# Tuning a minibinder against a TfoX/Sxy family protein

The target was a TfoX/Sxy family protein from a Deltaproteobacteria bacterium, possibly just one domain of it. The binding site combined largely hydrophobic strands with loops carrying aromatic and charged side chains. All structures and binding effects described here were computed, not measured.

Target sequence: MEKPTEAIVRLFHSLIPGDPAVERRSMFGMPCAFVNGQMFLGTFEDSLVLRVGPTRAAALHGEAGLAVFSPPRGGAWKEYLQVSPTLLGDNSRLPGLVDEALTFTAAAPPKKKAAPRRAPKQAPKT

Starting binder, 73 residues: QSWEEKVKEVKKEIKELLERLEKEAKEHPELEEKIKEVKRMAYYFPFRLMAINEDEEDELEELKKELEELKNQ

The binder's second helix lay across target M27, M30, M39, F44 and W77, while its first helix met target F28. The loop after the second helix reached toward target Q38 and K111. Every mutation was made in the binder and judged against the working design, meaning the best one so far.

## 1. N53E/E56K

In the binder's loop, N53 rested against target Q38, and E56 against target K111. In silico, the mutant's affinity fell far below the starting design's, which was kept. No reliable pose emerged, so there were no new contacts to read. Placing lysine beside target K111 may have caused repulsion, but neither mutation was tested alone.

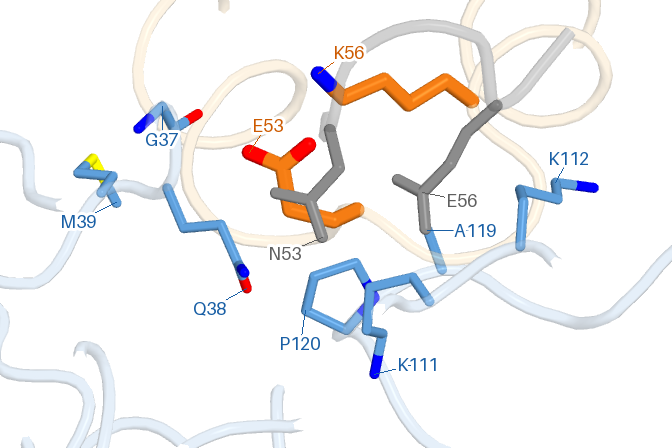
N53E/E56K is laid onto the earlier pose near target Q38 and K111, with old side chains gray, new ones orange and target residues blue. Each close-up shows one of several predicted models, with close polar atoms joined by dashes; the text counts only contacts that most of the models share.

## 2. F47L

Binder F47, on the second helix, sat in a pocket formed by target M30, C32, M39, G42, T43, F44, V49, F69 and W77. The mutant's predicted engagement strengthened, and it became the working design. Leucine kept only M39, F44, F69 and W77. Its smaller, still hydrophobic side chain may have fitted more comfortably, a reminder that more contacts need not mean a better fit.

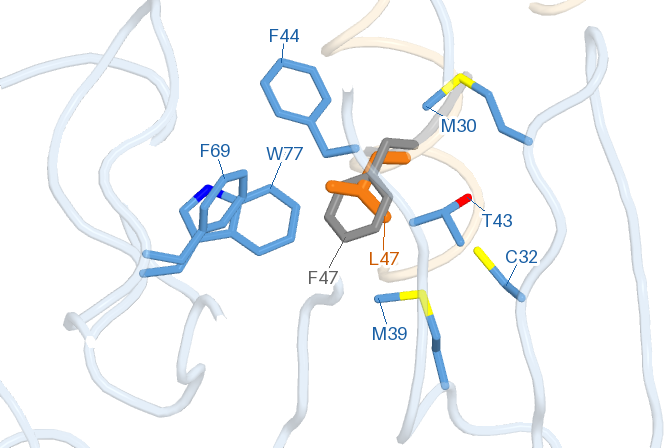
F47L is shown with target M39, F44, F69 and W77.

## 3. P46A

Binder P46, within the second helix, touched target M27, F28 and M30. Against the working design, predicted binding favored the mutant by a wide margin, and P46A was carried forward. Alanine kept M27 and F28. Binder M50 also left target M30, while binder M41 gained target R73 and binder Y43 gained target F28. Proline cannot donate a backbone hydrogen bond, so alanine probably let the helix settle better while remaining compact.

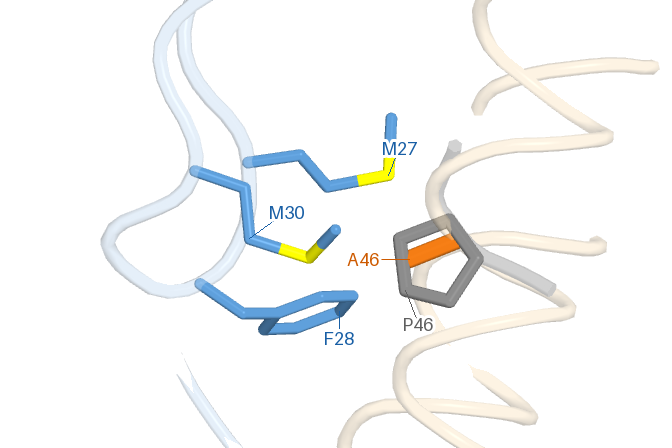
P46A is shown with target M27, F28 and M30.

## 4. L49R

Binder L49, on the second helix, leaned on target M27. Modelled affinity dropped sharply, and the mutant was discarded. Arginine found no stable partner, and binder N53 lost target Q38, although binder I52 picked up target W77. A charged side chain was probably a poor substitute for leucine against the nonpolar methionine.

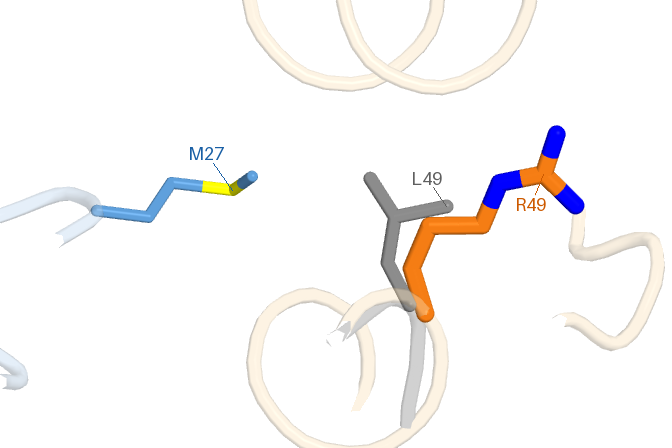
L49R is shown with target M27.

## 5. A46L/E59D

Binder A46 touched target M27 and F28, while E59, on the third helix, had no lasting target contact. Predicted engagement weakened, so the working design stood. L46 met target M27 and M30, and D59 remained unengaged. Binder Y43 gained a hydrogen bond to target F28's backbone, but binder K11 and I14 lost F28, and binder L49 lost target M27. Leucine's bulk may have pushed these neighbors away, though E59D could have contributed.

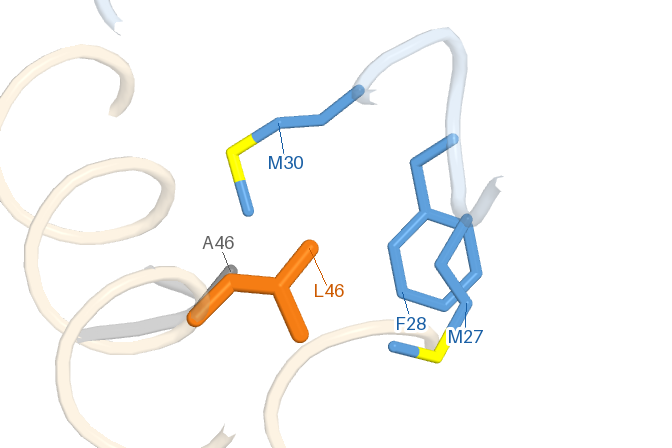
A46L is shown with target M27, F28 and M30.

## 6. R40V

Binder R40, on the second helix, formed a salt bridge with target E45 and lay against target P72. Predicted binding was a tie, and R40 stayed. Valine gave up both partners and touched target E2 instead, suggesting that the salt bridge was dispensable.

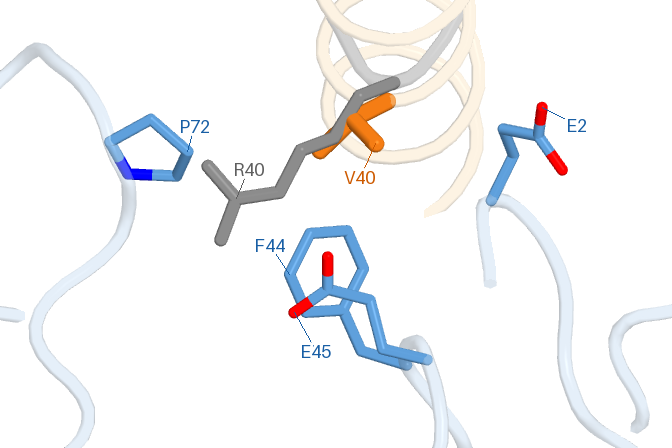
R40V is shown with target E2, E45 and P72.

## 7. N53T

Binder N53 hydrogen-bonded to target Q38 and also touched target K111. In silico, the mutant's affinity was on par with the working design's, which was retained. Threonine kept only a packing contact with Q38, so the hydrogen bond apparently added little.

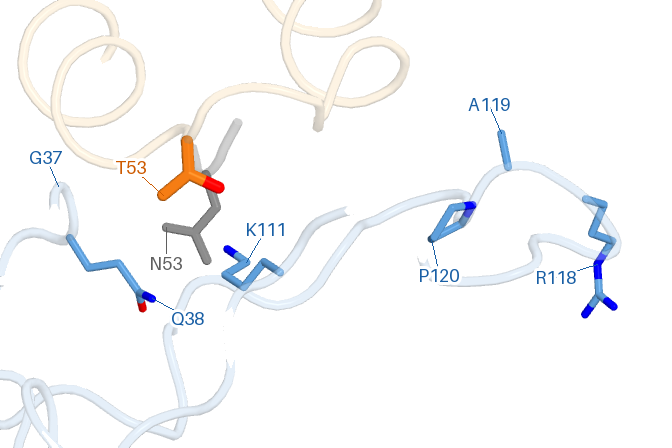
N53T is shown with target Q38 and K111.

## 8. M50V

Binder M50, late in the second helix, contacted target M27 and C32. Computed engagement faded, and the mutation was dropped. Valine kept M27 but exchanged C32 for target F34. Being short and branched, it probably followed this surface less well than flexible methionine, and it is also less suited to a helix.

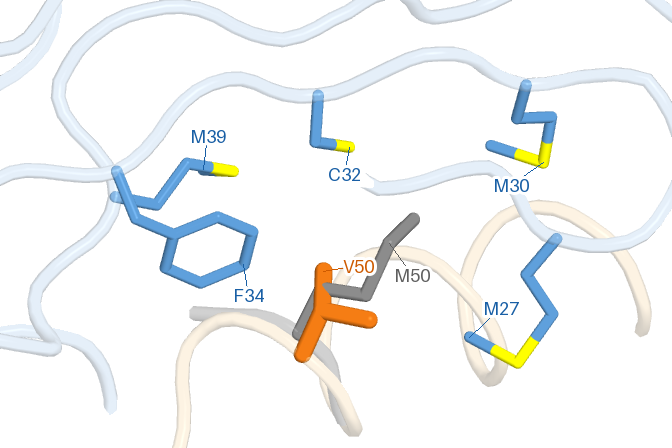
M50V is shown with target M27, C32 and F34.

## 9. D55E

Binder D55, in the loop, only grazed target K111, K112 and R118. Predicted binding favored neither design, so D55 remained. Glutamate made no persistent contact, consistent with a peripheral position that had little to lose.

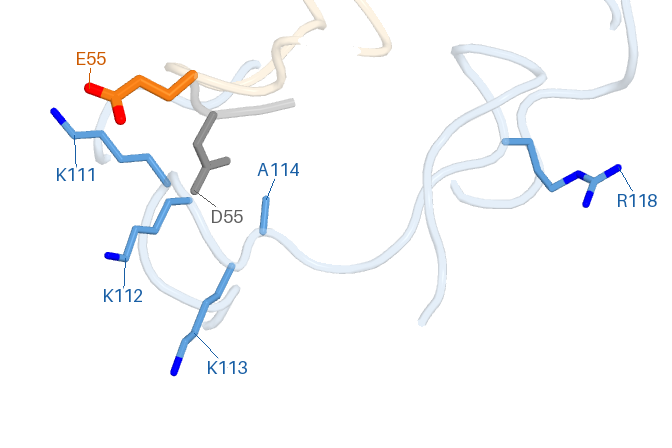
D55E is shown with target K111, K112 and R118.

## 10. L47S

Binder L47 nestled among target M39, F44, F69 and W77. Modelled affinity declined steeply, and leucine was kept. Serine merely brushed target M30, T43, F44 and W77, and a new salt bridge between binder E56 and target K111 did not compensate. The pocket seemed to prefer leucine to phenylalanine, but small, polar serine probably left it underfilled.

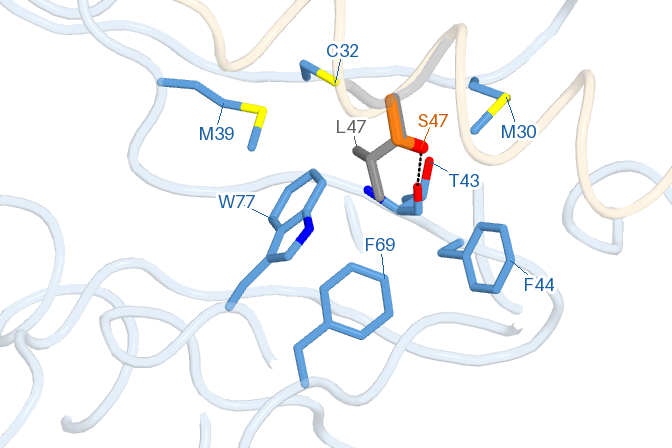
L47S is shown with target M30, T43, F44 and W77.

## 11. M41E/I52Q

Binder M41, on the second helix, touched target P72 and R73, while I52, in the loop, had no regular partner. Predicted engagement weakened greatly, and both mutations were dropped. E41 lost P72 but formed a salt bridge with R73, and Q52 skimmed target K111. Binder L47 and M50 gained target M30, and binder N53 traded target Q38 for the backbone of target G37. The contacts did not clearly explain the decline; losing either hydrophobic side chain might have unsettled the binder.

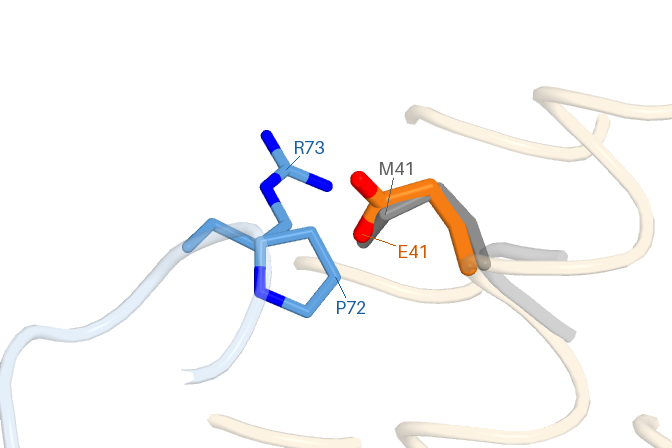
M41E is shown with target P72 and R73.

## 12. R40K

Binder R40 paired with target E45 and touched target P72. Predicted binding came out level, leaving the working design unchanged. Lysine preserved the salt bridge and the P72 contact and added target F44. Since valine had done about as well, this position appeared tolerant.

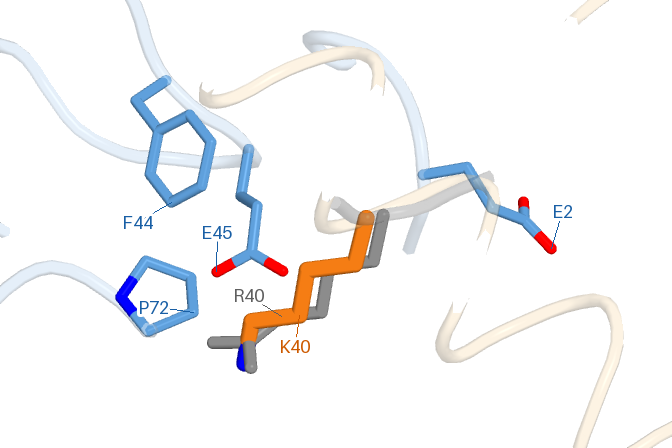
R40K is shown with target F44, E45 and P72.

## 13. N53R

Binder N53 lay against target Q38 and K111, hydrogen-bonding to the former. In silico, affinity was about the same, and N53 stayed. Arginine touched both residues without that bond and brought its positive charge near target R51. As with threonine, the loop seemed to accommodate the change.

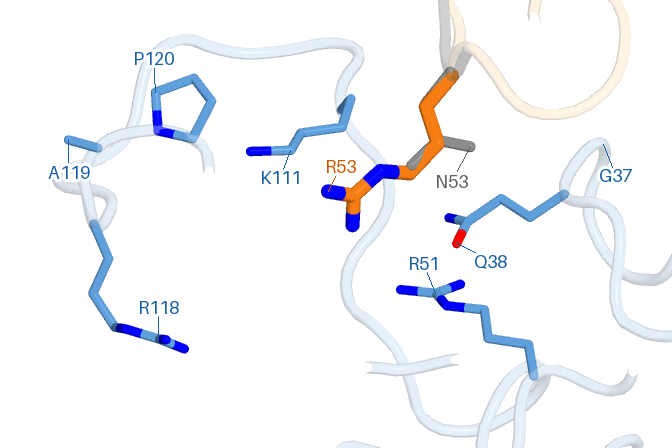
N53R is shown with target Q38, R51 and K111.

## 14. K36R/Y44G

On the binder's second helix, K36 lightly touched target E2, while Y44 lay against target F44, P71, P72 and W77 and hydrogen-bonded to W77. Predicted engagement intensified, and the double mutant became the working design. R36 formed a salt bridge with E2, while G44 only grazed F44 and W77. Binder R40, F45 and L47 gained target E2, R73 and V49, respectively, and binder M41 lost target P72. The new charge pair may have helped, or removing tyrosine may have let the helix sit closer; neither mutation could be credited alone.

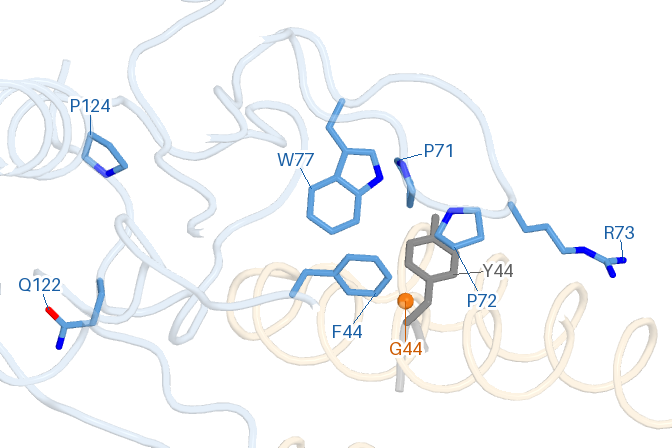
Y44G is shown with target F44, P71, P72 and W77.

## 15. E54D/E56A

In the binder's loop, E54 had no steady partner, while E56 touched target K111 and formed a salt bridge with target R117. Predicted binding was a draw, so neither mutation was adopted. Both D54 and A56 lacked lasting contacts, suggesting that this salt bridge also carried little weight.

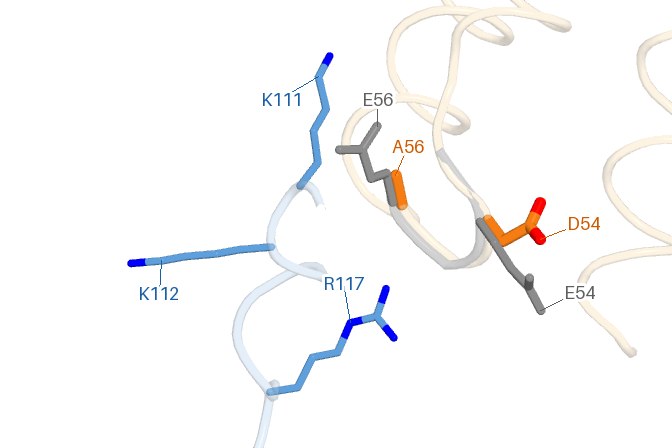
E54D/E56A is shown with target K111, K112 and R117.

## 16. A51W

Binder A51, at the end of the second helix, touched target M39 and W77. Computed affinity matched the working design's, and alanine was retained. Tryptophan met target W77 and Y80, and binder A46 and M50 gained target M27 and S26, respectively. However, binder L47 lost target V49, binder N53 lost target Q38, and binder L70 lost target R73. These gains and losses may have cancelled.

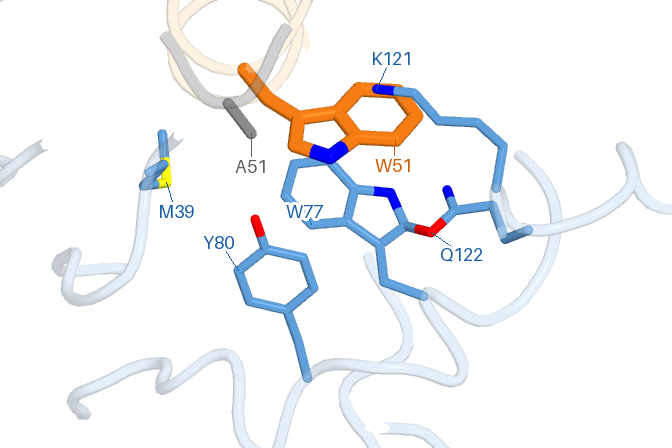
A51W is shown with target M39, W77 and Y80.

## 17. D55Q

Binder D55 made only glancing contact with target R117. Predicted engagement held steady, and the working design was kept. Glutamine brushed target K112 and K113 instead, so a negative charge seemed unnecessary here.

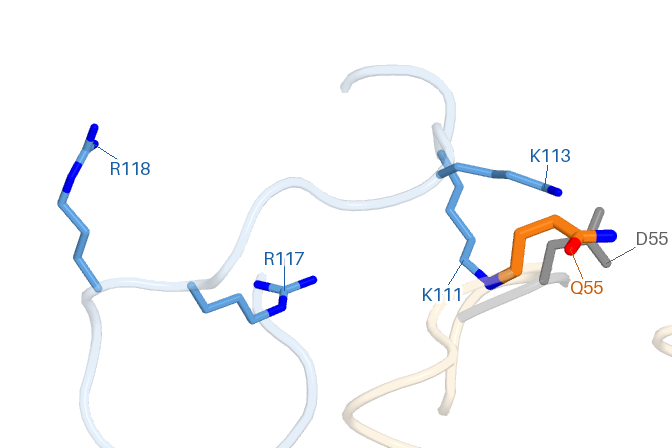
D55Q is shown with target K111, K113 and R117.

## The final design

The best design carried K36R/Y44G/P46A/F47L. Its predicted binding was far better than the starting design's, and its interface was modelled with confidence.

Final sequence: QSWEEKVKEVKKEIKELLERLEKEAKEHPELEEKIREVKRMAYGFALRLMAINEDEEDELEELKKELEELKNQ

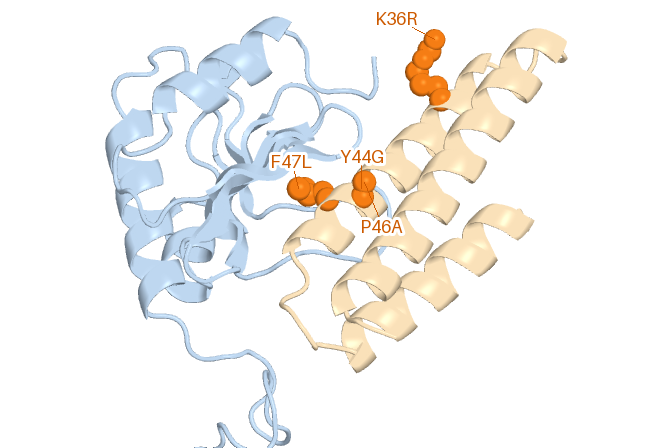
The final complex is shown with the target pale blue, the binder pale orange and the side chains that differ from the start as orange spheres.

## What this target wants

The predictions favored a hydrophobic face on the binder's second helix. At binder position 47, leucine best suited the pocket of target M39, F44, V49, F69 and W77. Position 46 did best with small, helix-friendly alanine beside target F28. Binder L49 against target M27, and binder M50 against target M27 and C32, also appeared to carry the interface. The first helix helped cover target F28, though it was never mutated. Binder R36 and G44 were favored as a pair.

The predictions argued against proline and probably bulk at binder position 46, serine at 47, arginine at 49 and valine at 50, as well as the pairs N53E/E56K and M41E/I52Q. Single mutations at binder positions 40, 51, 53 and 55 changed little, as did E54D/E56A. Overall, modelled binding depended more on well-fitted hydrophobic side chains than on the number of contacts or on most peripheral salt bridges.